Antibody Fv variants against the GlcA/glcB antiterminator PRD domain

The target was the PRD domain of the GlcA/glcB genes antiterminator from Staphylococcus carnosus.

Target sequence: EVRLTNEIINKSILIMEHDLKYKIDTNSIQYQRFIRHIQFLIRRLQKGEIIQVNDEFGNMLKAHYPLCYNIAVKIIKMMQQHLDVEVYEAELIYLTLHINHFTQQNEKN

Starting Fv, with VH and VL each numbered sequentially: VH: QVQLVQSGAEVKKPGASVKVSCKGSGYTFTDSYIHWVRQAPGQRLEWIGEISPKKGNTKYNQKFKGRVTLTVDISASTAYMELSSLRSEDTAVYYCARNFLPIIAAIWGQGTLVTVSS VL: DVVMTQSPLSLPVTPGEPASISCRSSQSFGYYPAEYGFNWYLQKPGQSPQLLIYGIYYRYSGVPDRFSGSGSGTDFTLKISRVEAEDVGVYYCMQSLQLPITFGQGTKVEIK

The predicted pose of the binder on its target:
């Protein structure tokens, strides 16, 4: 459980660093917030909890934030393989938004 | 230029119904949920319910159980809130608000004063 | 229902001075994306509410950078680094983590 969660986190960071083309500062508050998101996403998947989002937003998100969306898809697919679960679109939407906020914060640095 | 424009003030007697309209413009009306919120004089904001224009799904604050109906007219880009069996306690300004991904209740209409008096 | 409790309820301020408003929730917002269930609004006299902060931290478009949000868990803060005359009105926190959506009592900010 703890090892699996850490493996998913590490692979998520590698996917992000590869696609964003920079190293993530693991001492930053943005990193800590993102890791928290991943940890609680895993917990929701393992408990079968479903969060709500307006289901109309998926296509708009893909069109407006294609890089962040594609990163989120890769992370979600990796999680599905490791956890052997289905991941609902709401989780993809919120992960995409978090990655976008992450990139906006780092771009200003 | 996203706007929510609400219908004008209403004066009603106890026991009557009121139907407030909220016309959306500057965006694709079916892209976001519409919330209804009221504010009695000097009181906090109070959520009434929400409607998905695309699916027609509604959720209501149980406080208004059986007295409120939310509907939409997609062709007119307009949401409606109908409140029945009005009481003096229902005197308030009624607002509509829409989401803006990922923000809940981001953009608000100008408000509609509904006065219930005998 | 999730209870949102603001303090203070009345906040007289001197222009140019900082202001701080607290909001406490009866339910935890301890992790993403729960934070998108938390907003701050300003209702200026005679106007509808306007969004200031969404997702605990993020300024909405057009909101001056003197406004900042912070918090986690059940305790949240809105800060105004230097109050201006246009900042008067009633400030509300809002949760949409669970239905019904609920608001705090409001904090009336006035120039003294």
């Amino acid at each position: 459980e703890v090892r699996l969660t850490n493996e998913i986190i590490n692979k998520s960071i590698l996917i992000m660093e590869h696609d964003l083309k920079y190293k993530i500062d693991t001492n930053s508050i943005q990193y800590q917030r993102f890791i928290r998101h991943i940890q609680f996403l895993i917990r929701r998947l393992q408990k079968g909890e479903i969060i709500q989002v307006n289901d109309e937003f998926g296509n708009m998100l893909k069109a407006h934030y294609p890089l962040c969306y594609n990163i989120a898809v890769k992370i979600i697919k990796m999680m599905q393989q490791h956890l052997d679960v289905e991941v609902y679109e709401a989780e993809l939407i919120y992960l995409t938004l978090h990655i976008n906020h992450f990139t906006q914060q780092n771009e200003k640095n | 230029q996203v706007q929510l424009v609400q219908s004008g003030a209403e004066v009603k007697k106890p026991g009557a119904s009121v139907k407030v309209s909220c016309k959306g413009s500057g965006y694709t009306f079916t892209d976001s949920y519409i919330h209804w919120v009221r504010q009695a004089p000097g009181q906090r904001l109070e959520w009434i319910g929400e409607i998905s224009p695309k699916k027609g799904n509604t959720k209501y604050n149980q406080k208004f159980k059986g007295r409120v109906t939310l509907t939409v007219d997609i062709s007119a880009s307009t949401a409606y809130m109908e409140l029945s069996s009005l009481r003096s306690e229902d005197t308030a300004v009624y607002y509509c608000a829409r989401n803006f991904l990922p923000i809940i209740a981001a953009i608000w209409g100008q408000g509609t004063l509904v006065t219930v008096s005998s | 229902d999730v209870v949102m409790t603001q303090s203070p309820l009345s906040l007289p301020v001197t222009p140019g001075e900082p202001a701080s408003i607290s909001c406490r929730s009866s339910q935890s917002f301890g992790y993403y994306p729960a934070e998108y269930g938390f907003n701050w609004y300003l209702q200026k006299p005679g106007q509808s509410p306007q969004l200031l902060i969404y997702g605990i931290y993020y300024r909405y478009s057009g909101v001056p950078d003197r406004f900042s949000g912070s918090g986690s868990g059940t305790d949240f803060t809105l800060k105004i680094s230097r109050v201006e005359a246009e900042d008067v009105g009633v400030y509300y926190c809002m949760q949409s983590l669970q239905l019904p959506i609920t608001f705090g009592q409001g904090t009336k900010v006035e120039i003294k």

Nothing was measured in the lab: every structure and every effect described here came from computational prediction.

The first design, VH S32→F in CDR-H1, was predicted to boost binding. The starting Fv could not be placed reliably on the target, but this variant settled with its new ring against target M60 and H64. A large nonpolar side chain probably covered that helical surface better than a small serine could. This design became the parent sequence.

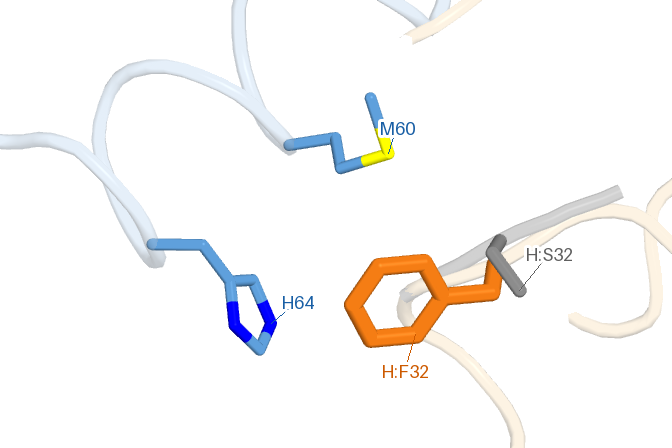
VH S32→F by target M60 and H64, with the old binder laid onto the new pose; the old side chain is gray, the new one orange and target residues blue. Throughout, dashed lines are the polar contacts of just the one model drawn; only those that persist from model to model count as bonds in the text.

Pairing VH P102→E with VH I103→V in CDR-H3 was expected to hurt. The proline had rested against target F57, M60, L61 and L97, and the isoleucine against F57; the variant had no dependable pose. Putting a charge into so hydrophobic a patch was a plausible cause, although the substitutions were not tested separately.

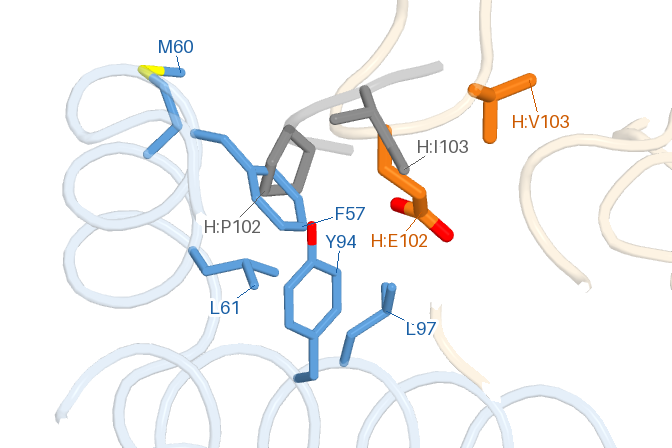
VH P102→E and I103→V with target F57, M60, L61, Y94 and L97.

VH K55→R in CDR-H2 was predicted to diminish binding. The lysine had formed a salt bridge with target D55 and lain against E56. Arginine kept the charge, yet the placement became uncertain, suggesting that side-chain shape also mattered here.

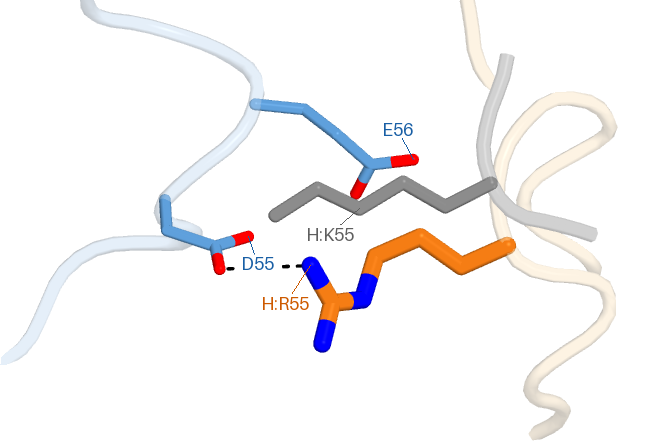
VH K55→R with target D55 and E56.

The design with VH Y33→N in CDR-H1 was expected to hurt. Tyrosine had hydrogen-bonded to target N54 and E56 while packing against both and against F57. Asparagine gave no reliable complex, perhaps because it offered hydrogen bonding without the ring's reach or surface.

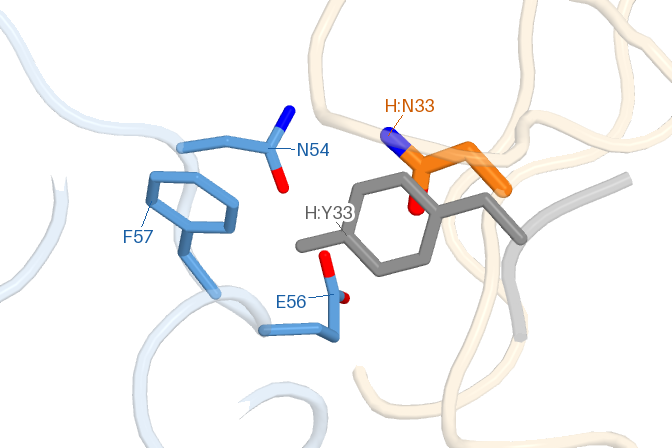
VH Y33→N with target N54, E56 and F57.

Together, VL Y31→D in CDR-L1 and VL Y57→D in CDR-L2 were predicted to diminish binding. The tyrosines had leaned on target F40 and R33, respectively, and without them the Fv found no settled position. Although aspartate can pair with arginine, any such attraction apparently failed to replace the aromatic packing.

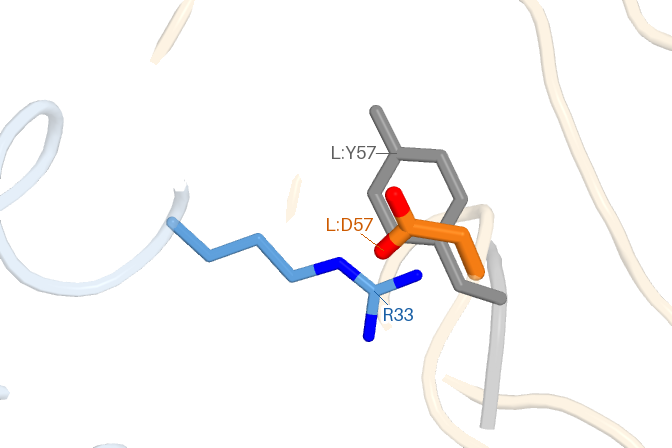
VL Y57→D with target R33.

VL Y31→W with VL Y58→L left predicted binding about the same. Position 31 traded target F40 for R44, I51 and Y94, while position 58 kept target H101 and exchanged R33 for Q105. Elsewhere, VH gained contacts with target E56, I93 and H101, but VL Y32 lost contacts with target H37 and R44, and VL P33 left target Y94. Gains and losses may have cancelled, and the parent sequence was retained.

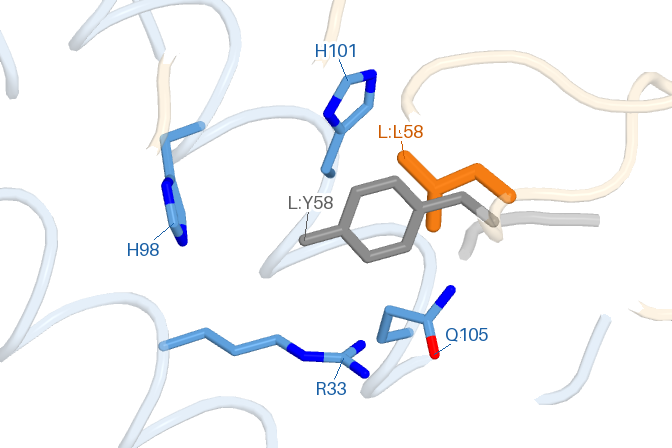
VL Y58→L with target R33, H98, H101 and Q105.

VH F100→Y in CDR-H3 was expected to hurt. The phenylalanine had hydrogen-bonded to target Y65 through its backbone, and the variant could not be confidently positioned. Tyrosine has the same backbone, so that contact did not explain the result.

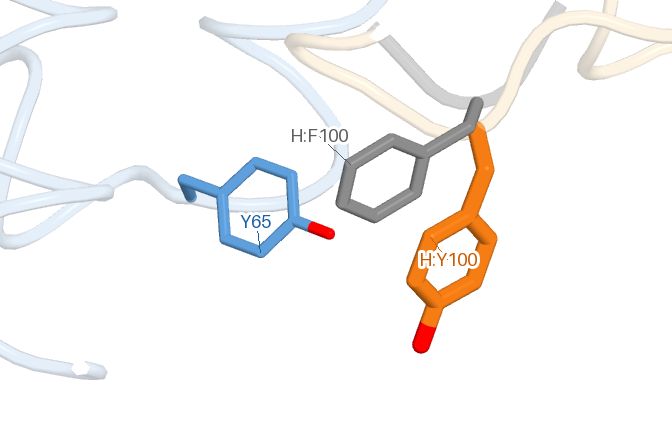
VH F100→Y with target Y65.

A design combining VH D31→Y and VL Y32→Q was predicted to diminish binding. VH D31 had touched and hydrogen-bonded to target H64. VL Y32 had lain across target R36, H37 and F40, with a backbone hydrogen bond to R44. No trustworthy pose remained, and the loss of either the carboxylate or the ring could have been responsible.

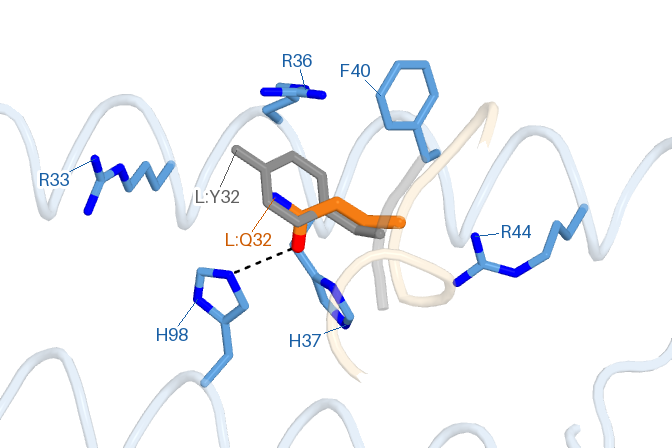
VL Y32→Q with target R33, R36, H37, F40, R44 and H98.

Reversing a charge with VH K55→D was expected to hurt. The lysine's salt bridge to target D55 and contact with E56 gave way to an uncertain placement. Those two acidic residues would probably repel an aspartate, though the arginine variant indicated that positive charge alone was not enough.

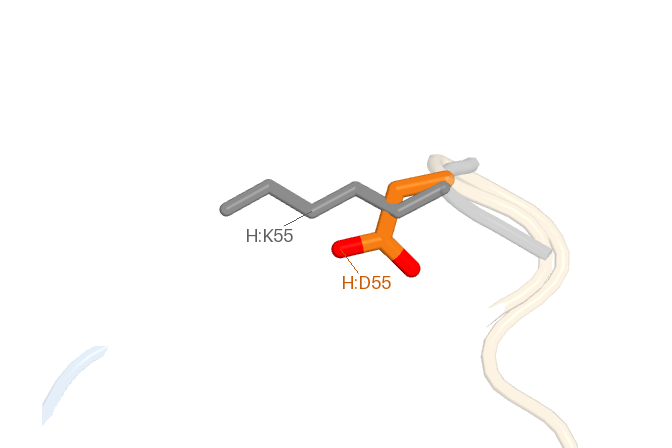
VH K55→D, with the old binder laid onto the new pose and no target residue near enough to draw.

VH F32→L and VH N99→V, made together, were predicted to diminish binding. The phenylalanine had covered target M60 and H64, whereas the asparagine had only grazed M60. The variant lacked a convincing pose. Removal of the ring seemed the likelier cause, but neither change was isolated.

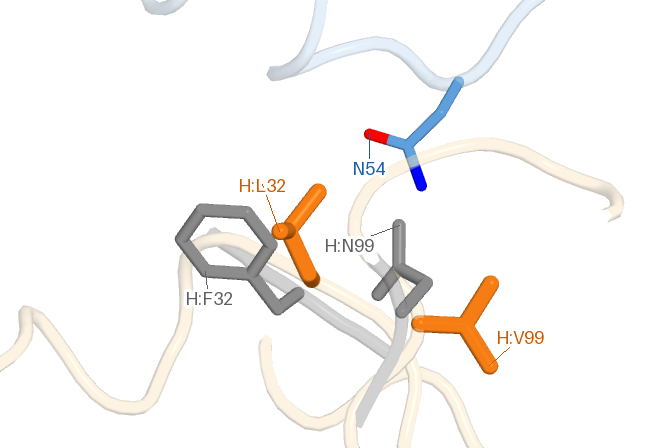
VH F32→L and N99→V with target N54, the old binder overlaid on the new pose.

In CDR-H2, VH E50→T was expected to hurt. The glutamate had made no consistent contact with the target, yet replacing it left the complex poorly defined. The contacts offered no explanation.

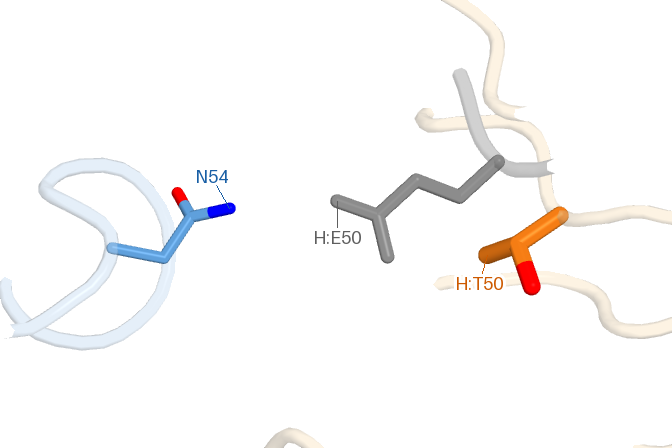
VH E50→T with target N54.

VH D31→N was predicted to diminish binding. Aspartate had packed against target H64 and hydrogen-bonded to it, while the similarly sized asparagine yielded no reliable placement. This suggested that the negative charge mattered in this pose, consistent with the earlier design carrying tyrosine here.

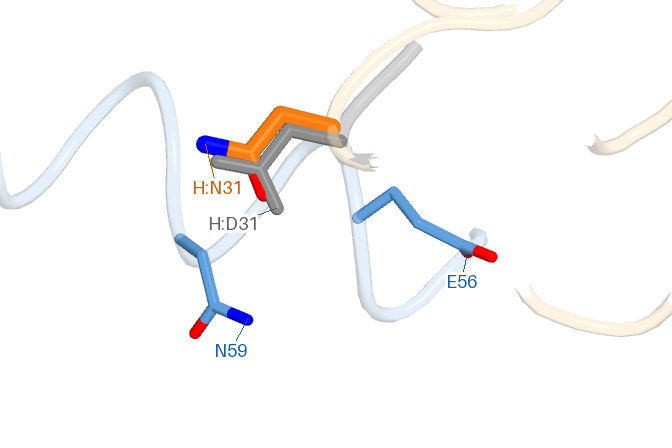
VH D31→N with target E56 and N59, the old binder overlaid on the new pose.

The CDR-L2 pair VL Y58→M and VL R59→Q was expected to help slightly. Methionine kept the contact with target H101 and gave up R33. Glutamine hydrogen-bonded to target K108, whereas arginine had had no lasting partner. Meanwhile VL Y32 lost target F40 and gained H98, and VL Y36 reached target Y94. A neutral amide may have suited the nearby lysine better than a positive charge, though neither substitution could be credited alone. Both entered the parent sequence.

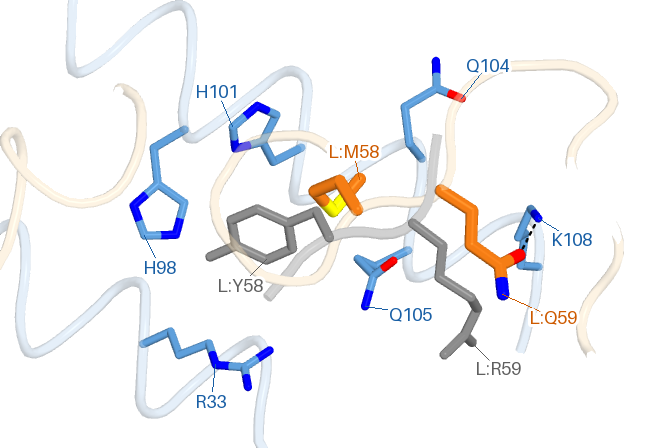
VL Y58→M and R59→Q with target R33, H98, H101, Q104, Q105 and K108.

On its own, VL Y31→D was expected to make little difference. Tyrosine had packed against target R36 and F40; aspartate kept F40 and formed a salt bridge with target R43, which may have offset the missing ring. Among other shifts, VL Y36 gained a hydrogen bond to target H37 and lost contact with L97. The substitution was not kept. Its tolerance pointed to VL Y57→D as the problem in the earlier double-aspartate design, although the parent sequence had since changed.

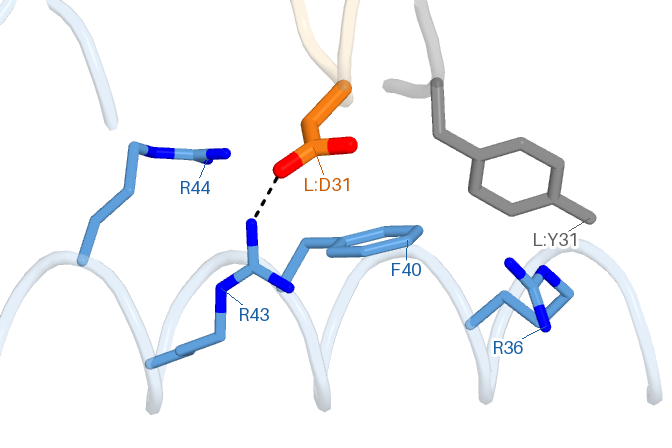
VL Y31→D with target R36, F40, R43 and R44.

VH S52→Y with VL Y31→N was predicted to diminish binding sharply. The CDR-H2 serine had hydrogen-bonded to target E56, and VL Y31 had rested on target R36 and F40. The variant had no credible pose. Since VL position 31 had accepted other side chains, crowding at VH position 52 was the more plausible, though unproven, cause.

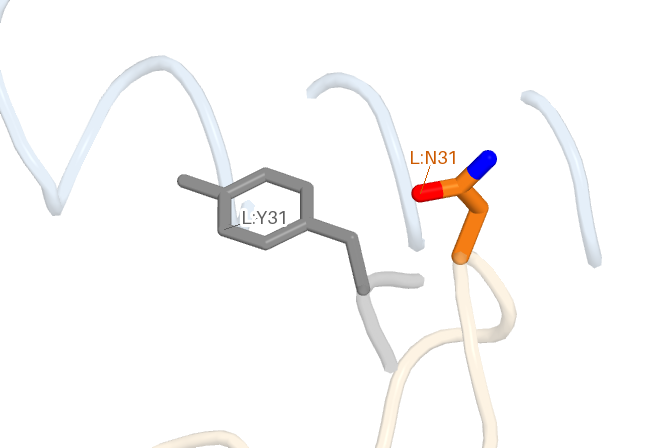
VL Y31→N, with the old binder laid onto the new pose and no target residue near enough to draw.

VH P102→V was predicted to boost binding greatly. Proline had sat against target F57, M60, L61 and L97, but the pose shifted and valine lay against I93 and Y94. VH D31 and F32 both left target H64, gaining M60 and F57 respectively, and VH F100 took up packing against H64. Valine may have freed the loop from proline's backbone constraint while staying hydrophobic, unlike the glutamate tried earlier. This design became the parent sequence.

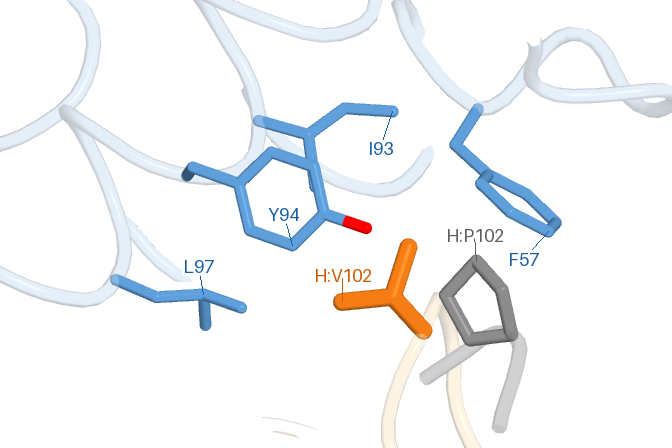
VH P102→V with target F57, I93, Y94 and L97, the old binder overlaid on the new pose.

Combining VL Y36→L with VL M58→H was expected to hurt badly. Tyrosine had packed against target Y94 and L97, and methionine against target H98 and H101; afterward the Fv could not be placed with confidence. Leucine may have lacked the ring's reach, or a rigid, polar histidine may have fitted less well than flexible methionine.

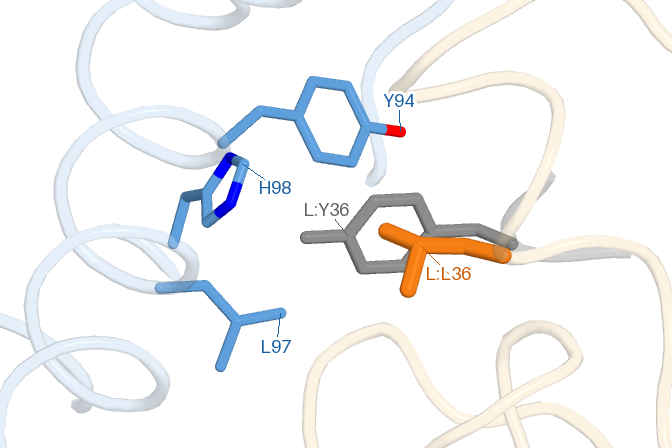
VL Y36→L with target Y94, L97 and H98.

The best design overall carried VH S32→F, VH P102→V, VL Y58→M and VL R59→Q. It had a confidently modelled interface and was predicted to bind far better than the starting Fv.

Final sequence: VH: QVQLVQSGAEVKKPGASVKVSCKGSGYTFTDFYIHWVRQAPGQRLEWIGEISPKKGNTKYNQKFKGRVTLTVDISASTAYMELSSLRSEDTAVYYCARNFLVIIAAIWGQGTLVTVSS VL: DVVMTQSPLSLPVTPGEPASISCRSSQSFGYYPAEYGFNWYLQKPGQSPQLLIYGIYMQYSGVPDRFSGSGSGTDFTLKISRVEAEDVGVYYCMQSLQLPITFGQGTKVEIK

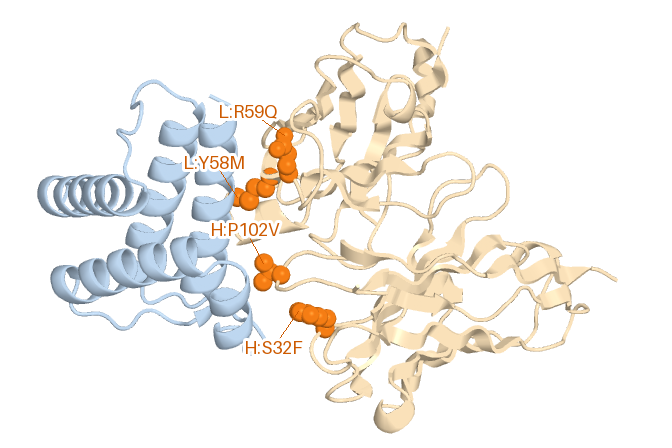
The whole final complex, with the target pale blue, the binder pale orange and side chains that differ from the start as orange spheres.

The predictions favored aromatic and nonpolar side chains over the target's hydrophobic surface. In VH, that meant a ring at position 32 and leucine at 101 against target F57 and M60, phenylalanine at 100 against target H64 and Y65, and a small branched hydrophobe at 102 against target I93 and Y94.

In VL, they favored tyrosines that combined packing with polar contacts. VL Y32 hydrogen-bonded to target H37, R44 and E91, and joined VL P33 and Y36 around target Y94. VL Y57 lay against target R33 and H101, flexible VL M58 met target H98 and H101, and acidic VL E35 paired with target R36. VL position 31 appeared the most permissive of those tried.

The predictions also favored keeping VH D31, Y33, E50, K55 and F100, where even conservative changes could hurt, although these were tested before the pose shifted. On the weaker evidence of paired substitutions, they argued against a negative charge at VH 102, bulk at VH 52, and removing the rings at VH 32 or VL 32, 36 and 57.